Scientist: The target is 2-dehydro-3-deoxyphosphogluconate aldolase from Bacillales: MPNVLNTLHQSKVIAIIRGIELTQAPPLFEALAAGGIQLAEVTLNTPNALQIIDHMREKYDGRMIIGAGTVLNASKAVEAIHAGAEFLISPNVDQGMIETALAHQVTPMPGAMTPTEIVQAMNYGAPIVKLFPCSSLGPSYLKELRGPLNELNILAVGGITKENAPSYLQAGASSVGIGGNLVALHEIQQGNYSAITTYAEQLMAAVHAVNFQTF

The starting nanobody, numbered sequentially, is: EVQLVESGGGVVQPGGSLRLSCAASGFSLSDRVNYWYRQAAGIERELIASITLDGRTWYVDSVKGRFTISRDNSENTMYLQMNSLRAEDTGLYYCASMSQRSRRSRRAPLYWGQGTLVTVSS

A model of the two together, with the target as the first chain:
């Protein structure tokens, strides 16, 4: 089993890949890896997502940890695990997804917005919870949430950029998930993978410069 | 040859019971996570129950309390006891089996049965 949580703790970043074509996956993954990205999720609503996971899992074994996103239920969890996903991310708390992942020694990262949902995900055994959507909630919501839930391992997702990622880490997120601002479909359509590498390099520099407060 | 063969489907009245069986050959169910799925007409196949290597079970909310998954390792067979059946339980029922991933395995083979039809009608 890959050490997903330790890699995420050190790397601070999950790239969220949505809406690419199968033929775009190899140059995209190479660009992300060249930019220092160590974890990537392919959303299951991406065309041929399971094939992308399977192929990239084989090609980038030892270089990148590859998971599935938008894994809404236990059935989708089984499909993603079968394709080779090393972690499963969802926007929701689903007991079946979480327990299926754990039964196969795959890391579940369920999404939640409220304290009740977060505690429920933890009670099902989730080792990390995705706080989503951060574009609507902001870093101050996360900071207030950390008061009563100060020992949480939180992945902040939604509207994250290289500019605001440090704010979420300082507010108490252990890591961030970044989608279209990093995995920019218009750059991919133009074949401009070097722009994706540059953004990733700048993002990684920004997140690793953050000084954490003791919690 | 690797096979999963379901049996026990049939026609039953609402409130009735059925017991489905899934016999495995060519591999051992005891080394795997085992599943029951169902597929109603026009709906995507749905995972409804699972049992782990160590016997822990999970059920989707719509069947919790009514259905029970179990496994008999000596007969290499798993079961789905379905009680208090409802019209919405009508569909094809499949068993499936997938090995737990190991640190050296990139794939966990997922084996499927052919399905057995359950019809709940008044």
């Amino acid at each position: 089993m890959p050490n997903v949580l330790n890699t995420l703790h050190q790397s601070k970043v999950i790239a969220i890949i949505r809406g690419i074509e199968l033929t775009q996956a190899p140059p995209l993954f190479e660009a992300l890896a060249a930019g220092g990205i160590q974890l990537a999720e392919v959303t299951l609503n991406t065309p041929n997502a399971l094939q992308i996971i399977d192929h990239m899992r084989e090609k980038y074994d030892g270089r990148m940890i590859i998971g599935a996103g938008t894994v809404l239920n236990a059935s989708k969890a089984v499909e993603a695990i079968h394709a080779g996903a090393e972690f499963l991310i969802s926007p929701n708390v689903d007991q079946g997804m979480i327990e299926t992942a754990l039964a196969h020694q795959v890391t579940p990262m369920p999404g939640a917005m409220t304290p009740t949902e977060i505690v429920q995900a933890m009670n099902y055994g989730a080792p990390i919870v995705k706080l989503f959507p951060c574009s609507s909630l902001g870093p101050s919501y996360l900071k207030e949430l950390r008061g009563p839930l100060n020992e949480l391992n939180i992945l902040a997702v939604g509207g994250i950029t290289k500019e605001n990622a440090p704010s979420y880490l300082q507010a108490g997120a252990s890591s961030v998930g970044i989608g279209g601002n990093l995995v920019a479909l218009h750059e991919i359509q133009q074949g401009n993978y070097s722009a994706i590498t540059t953004y990733a390099e700048q993002l990684m520099a920004a997140v690793h410069a953050v000084n954490f407060q003791t919690f | 040859e690797v096979q999963l063969v379901e049996s026990g489907g049939g026609v039953v009245q609402p409130g009735g019971s059925l017991r489905l069986s899934c016999a495995a050959s060519g591999f051992s169910l005891s080394d795997r996570v085992n599943y029951w799925y169902r597929q109603a007409a026009g709906i995507e196949r749905e995972l409804i129950a699972s049992i782990t290597l160590d016997g822990r079970t999970w059920y989707v909310d719509s069947v919790k309390g009514r259905f029970t998954i179990s496994r008999d390792n000596s007969e290499n067979t798993m079961y789905l006891q379905m009680n208090s059946l409802r019209a919405e339980d009508t569909g094809l029922y499949y068993c499936a089996s997938m090995s737990q991933r190991s640190r050296r395995s990139r794939r966990a083979p997922l084996y499927w049965g052919q399905g057995t039809l359950v019809t709940v009608s008044s």

All structures and binding effects here are computed, not measured.

The binder's Trp58 rests against target Ala74 and Gly96. Is Trp58Asn an upgrade over our starting reference?

Colleague: No, it's a predicted sideways move. Asn58 hydrogen-bonds to target Glu99, perhaps offsetting the lost packing. The reference stays.

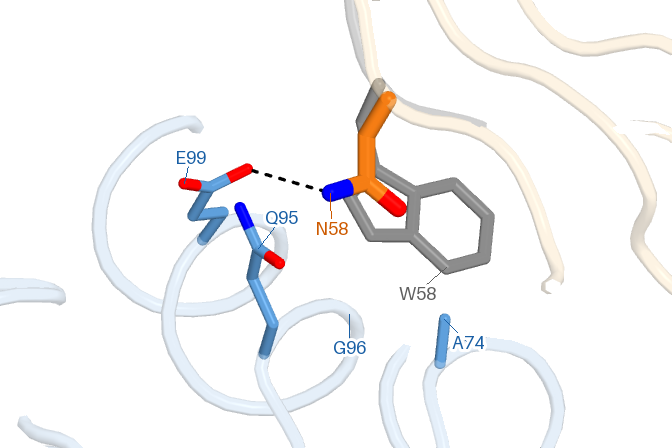
Trp58Asn near target Ala74, Gly96 and Glu99, with the old side chain gray, the new orange and the target's residues blue. Only one of the repeated predictions is pictured each time, with dashes for its possible hydrogen bonds; a bond that most other predictions lack is treated as absent in the text.

Scientist: In CDR3, Gln100 hydrogen-bonds to the backbone of target Ala103. Does Gln100Ile leave binding intact?

Colleague: Yes, and predicted binding improves, making this the reference. Ile100 lies against target His104 and Gln105, while binder Trp58 gains target Gln95. Nonpolar packing seems worth more here than the hydrogen bond.

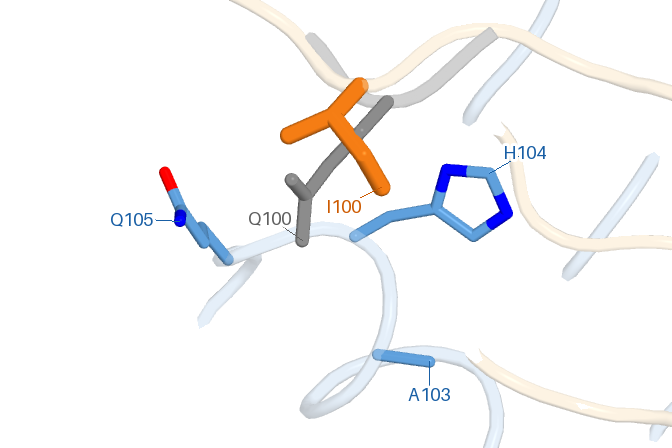
Gln100Ile beside target Ala103, His104 and Gln105.

Scientist: Binder Arg101 sits near the like-charged target Arg57, and Leu110 touches target His82. What happens to affinity with Arg101Trp/Leu110Thr?

Colleague: Predicted affinity falls sharply, and no reliable bound arrangement emerges. Added bulk or lost leucine packing could be responsible.

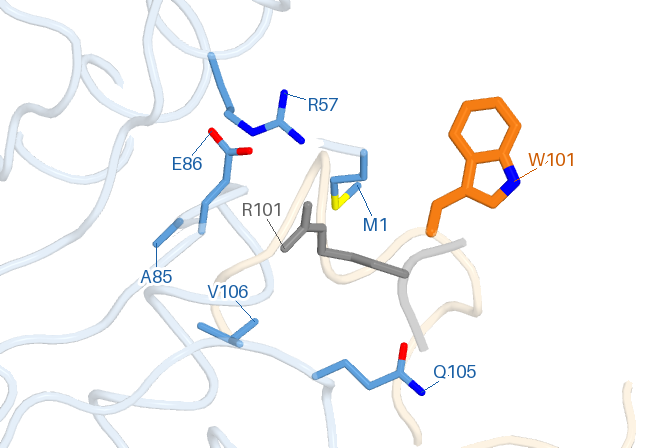
Arg101Trp overlaid on the earlier pose, near target Met1, Arg57 and Glu86.

Scientist: Binder Ser99 makes a backbone hydrogen bond to target His104, Ile100 meets target His104 and Gln105, and Leu110 meets target His82. Is Ser99Gly/Ile100Val/Leu110Phe worse than the reference?

Colleague: Yes, it's predicted to be worse. Val100 keeps its partners and Phe110 adds target Val78, but Gly99 loses the bond and Trp58 loses target Gln95. Glycine may loosen the loop, though no replacement is isolated.

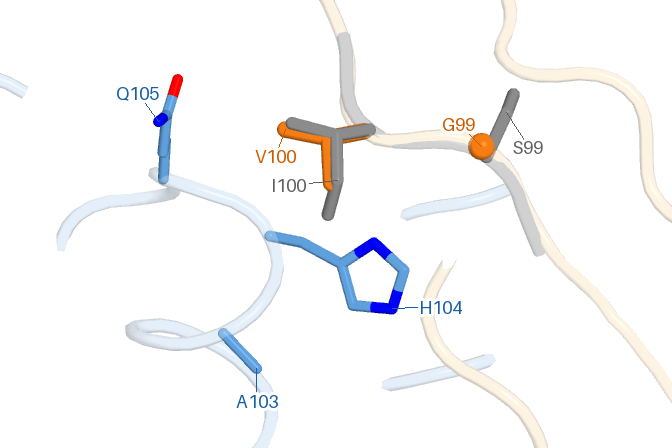
Ser99Gly/Ile100Val beside target Ala103, His104 and Gln105.

Scientist: CDR2's Leu53 and Asp54 make no lasting target contact. How does Leu53Ile/Asp54Glu affect binding strength?

Colleague: Computed strength increases, and this design becomes the reference. Neither new residue steadily touches the target, so contacts don't explain the gain.

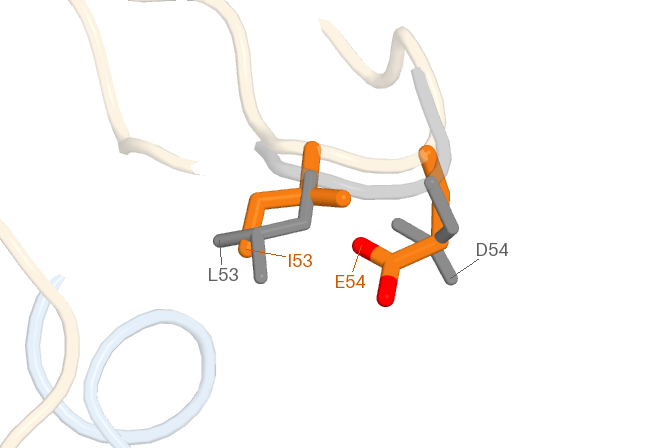
Leu53Ile/Asp54Glu, with no target residue close enough to draw.

Scientist: Binder Ser102 and Ser105 lack steady contacts, while Arg106 lies against target Arg57 and salt-bridges target Glu58. Is Ser102Lys/Ser105Gln/Arg106Glu a weaker or stronger partner?

Colleague: Stronger, by prediction, so it's the new reference. Lys102 grazes target Met1, Gln105 meets target Asp61, and Glu106 has no steady partner. Binder Ser99 loses its bond, but Arg104 gains packing with target Pro2 and a backbone hydrogen bond to target Arg57. Together, the replacements may reseat the loop.

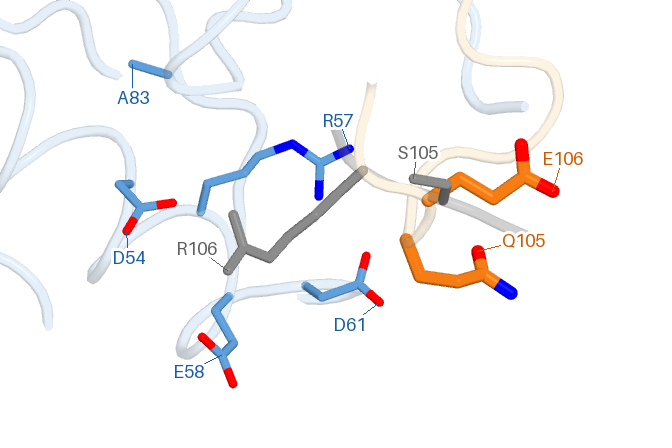
Ser105Gln/Arg106Glu near target Arg57, Glu58 and Asp61.

Scientist: Binder Arg104 now salt-bridges target Asp61 and Glu86, also contacting target Met1, Pro2, Arg57 and Met64. Is Arg104His an upgrade?

Colleague: No, predicted binding is similar, so arginine stays. The histidine hydrogen-bonds to target Arg57 and Asp61 without the salt bridges. Less repulsion from Arg57 may compensate.

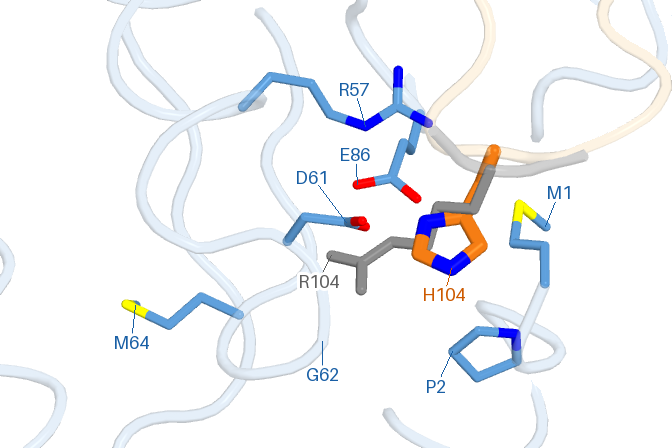
Arg104His among target Arg57, Asp61 and Glu86.

Scientist: Binder Trp58 covers target Ala74 and Gly96, Arg101 neighbours target Arg57, and Ala108 brushes target His82. Does Trp58Gln/Arg101Gln/Ala108Ser leave binding intact?

Colleague: No, it impairs modelled binding. Gln58 only skims its patch, Gln101 meets target Met1, and Ser108 still brushes target His82. Lost aromatic packing may matter when no hydrogen bond replaces it, as Asn58's did, but the three effects can't be separated.

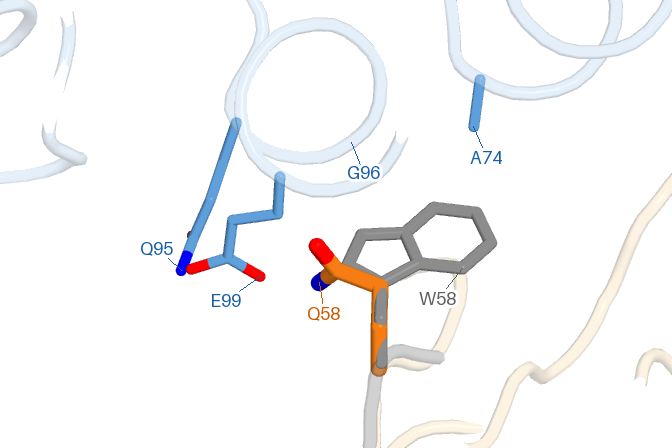
Trp58Gln near target Ala74, Gln95, Gly96 and Glu99.

Scientist: Binder Thr52 lightly touches target Ala103. What happens to affinity with Thr52Ser?

Colleague: Predicted affinity holds steady, and the reference stays. Serine makes the same glancing contact, suggesting that threonine's methyl contributes little.

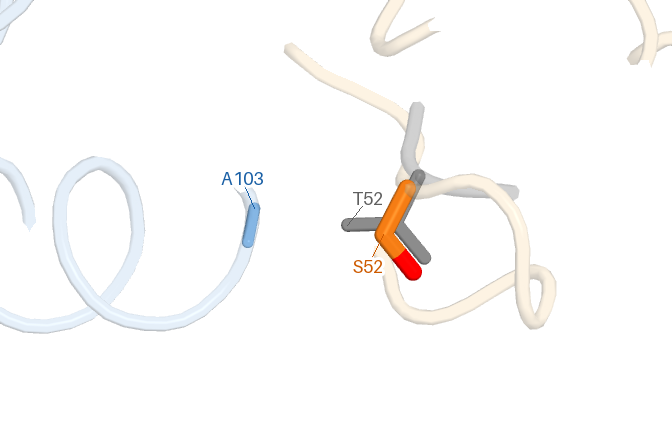
Thr52Ser beside target Ala103.

Scientist: CDR3's Met98 nestles against target Ile81, His82 and His104. Is Met98Ile worse at binding?

Colleague: Yes, far worse in the predictions. Ile98 keeps both histidines but loses Ile81. A shorter, branched side chain probably can't match methionine's flexible reach.

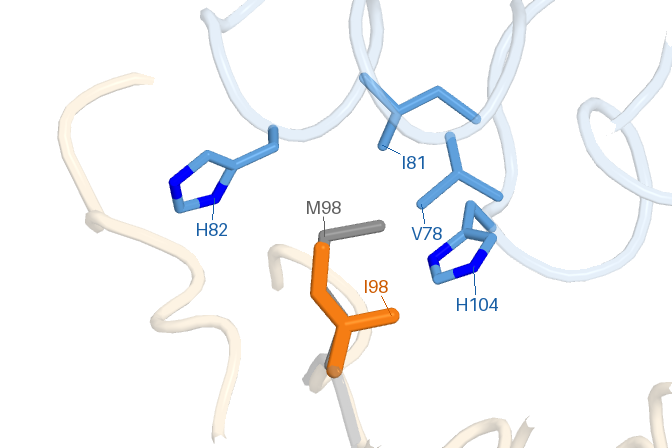
Met98Ile among target Val78, Ile81, His82 and His104.

Scientist: Binder Gln105 touches target Asp61, and Leu110 touches target His82. What does Gln105Tyr/Leu110Lys do to binding strength?

Colleague: Computed strength decreases greatly, with no dependable complex to inspect. Putting a charge where leucine packed may be costly, though tyrosine could contribute.

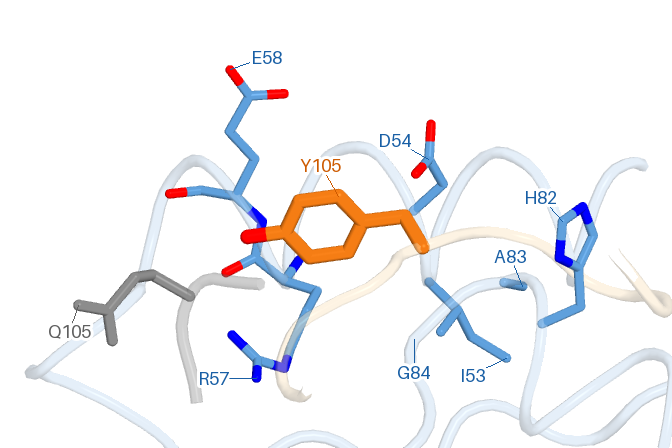
Gln105Tyr overlaid on the earlier pose, near target Asp54, Arg57 and Glu58.

Scientist: Binder Ile100 lies against target His104 and Gln105. Does Ile100Val alone make a weaker or stronger partner?

Colleague: Neither, by prediction, so isoleucine stays. Valine keeps both contacts, which suggests the earlier Ser99Gly/Ile100Val/Leu110Phe setback came from its other replacements.

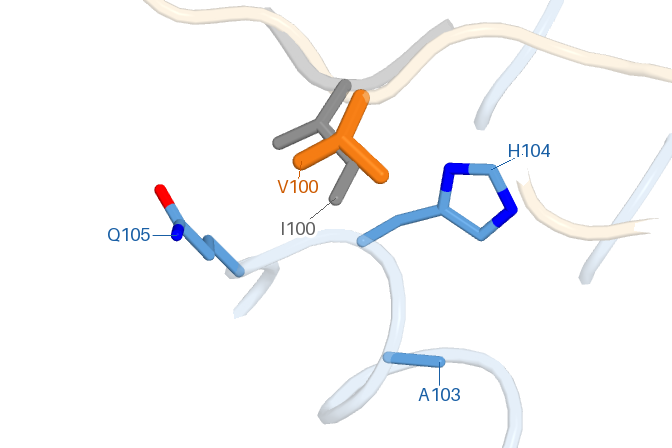
Ile100Val beside target Ala103, His104 and Gln105.

Scientist: Binder Lys102 grazes target Met1, Arg107 salt-bridges target Asp54 and Glu58, and Leu110 meets target His82. Is Lys102Leu/Arg107Tyr/Leu110Gln an upgrade?

Colleague: No, it's a large predicted downgrade, without a credible binding position. Removing both charge pairing and nonpolar packing is a plausible cause.

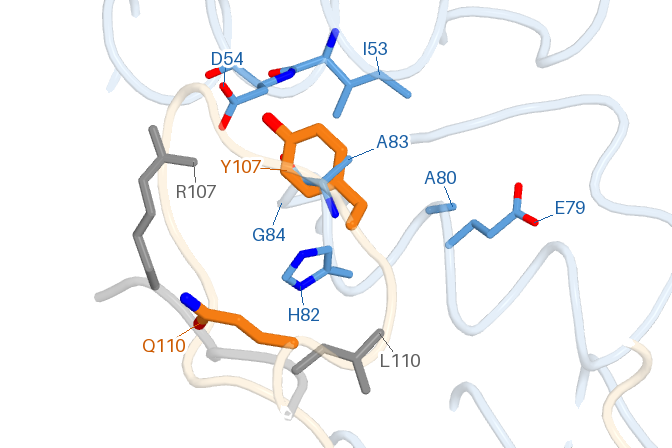
Arg107Tyr/Leu110Gln overlaid on the earlier pose, near target Asp54 and His82.

Scientist: CDR1's Val33 sits against target Ala103 and His104. Does Val33Ser leave binding intact?

Colleague: No, it severely impairs predicted binding, leaving the binder's placement uncertain. Small, polar serine probably can't supply valine's packing against this helix.

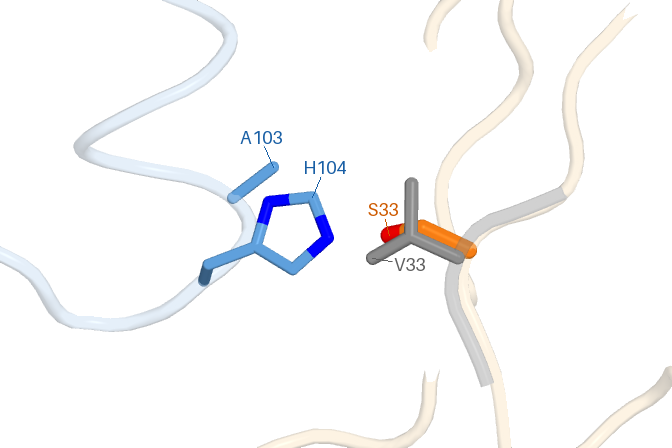
Val33Ser beside target Ala103 and His104.

Scientist: Near that valine, binder Tyr35 touches target Val78 and hydrogen-bonds to target His104, while Leu110 meets target His82. What happens to affinity with Val33Tyr/Tyr35Arg/Leu110Val?

Colleague: Expected affinity falls steeply, and no trustworthy complex emerges. Crowding at position 33 and lost contacts at 35 or 110 are all possible causes.

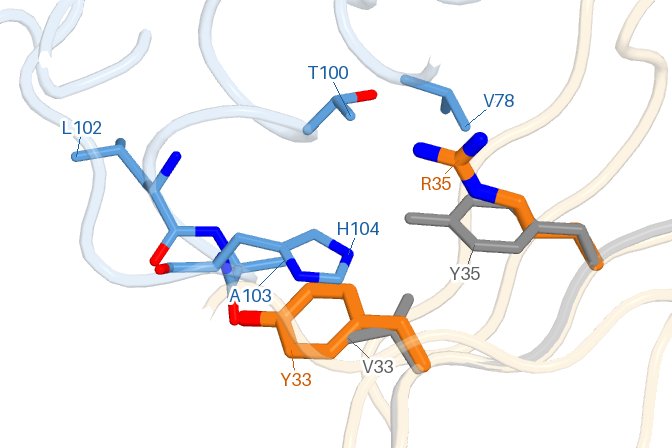
Val33Tyr/Tyr35Arg overlaid on the earlier pose, near target Val78, Ala103 and His104.

Scientist: CDR3's Pro109 just reaches target His82. Is Pro109Thr worse than the reference?

Colleague: No, it's predicted to be better and becomes the reference. Thr109 has no steady contact, but binder Ser99 regains its bond to target His104, and Arg101 hydrogen-bonds to the backbones of target Gly84 and Ala85. Removing proline's constraint may let the loop settle.

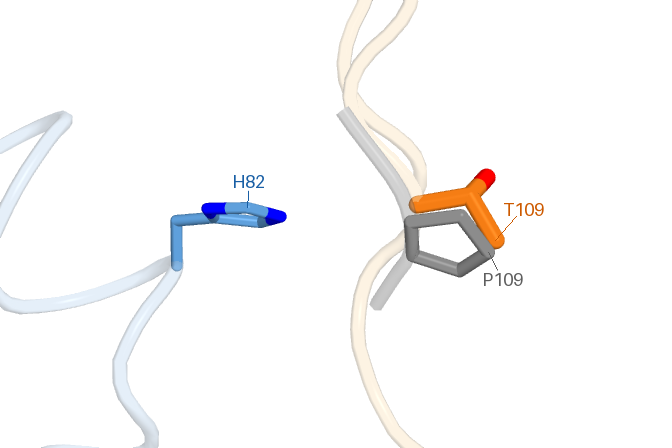
Pro109Thr beside target His82.

Scientist: Binder Arg104 salt-bridges target Asp61 and Glu86, and Arg107 pairs with target Asp54 and Glu58. How does Arg104Trp/Arg107Tyr affect binding strength?

Colleague: Predicted strength decreases sharply, with no reliable bound structure. Bulky, neutral rings probably suit this acidic patch poorly. Since Arg104His is tolerated, losing that position's charge is unlikely to be the whole explanation.

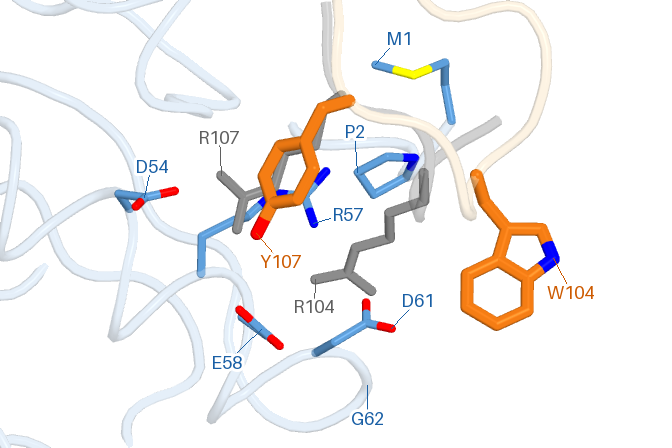
Arg104Trp/Arg107Tyr overlaid on the earlier pose, near target Asp54, Glu58 and Asp61.

Scientist: Which design ranks best overall?

Colleague: The one carrying Leu53Ile/Asp54Glu/Gln100Ile/Ser102Lys/Ser105Gln/Arg106Glu/Pro109Thr, predicted to bind far better than the start: EVQLVESGGGVVQPGGSLRLSCAASGFSLSDRVNYWYRQAAGIERELIASITIEGRTWYVDSVKGRFTISRDNSENTMYLQMNSLRAEDTGLYYCASMSIRKRRQERATLYWGQGTLVTVSS

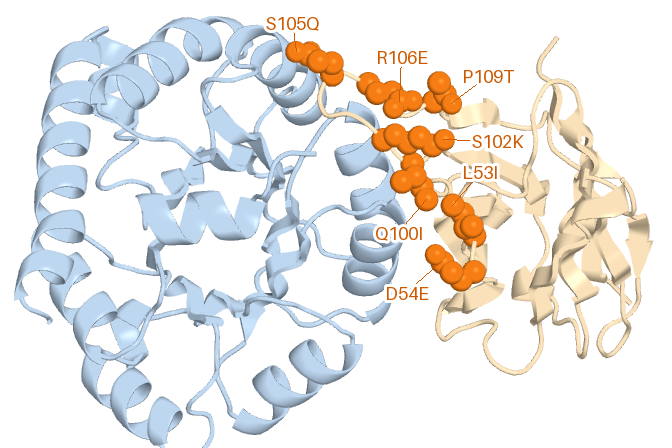
The final complex, with the target pale blue, the binder pale orange and side chains that differ from the start as orange spheres.

Scientist: What does this target want from a binder?

Colleague: The predictions favor nonpolar packing on the target helices bearing Val78, Ile81, His82, Ala103 and His104. On the binder, that means valine at 33, methionine's reach at 98, and isoleucine or valine at 100. Tyr35 and Leu110 look worth keeping, although neither is replaced alone. Position 58 accepts either tryptophan's packing or asparagine's hydrogen bond.

They also favor binder Arg104 and Arg107 facing the target's acidic Asp54, Glu58, Asp61 and Glu86, with histidine tolerated at 104. Residues with little direct contact matter too, perhaps through loop shape: binder Thr109, the Ile53/Glu54 pair and the Lys102/Gln105/Glu106 group.

They disfavor serine at binder position 33 and isoleucine at 98. Combinations that replace Leu110 or put tyrosine at 107 also fare poorly, though the blame there is less certain.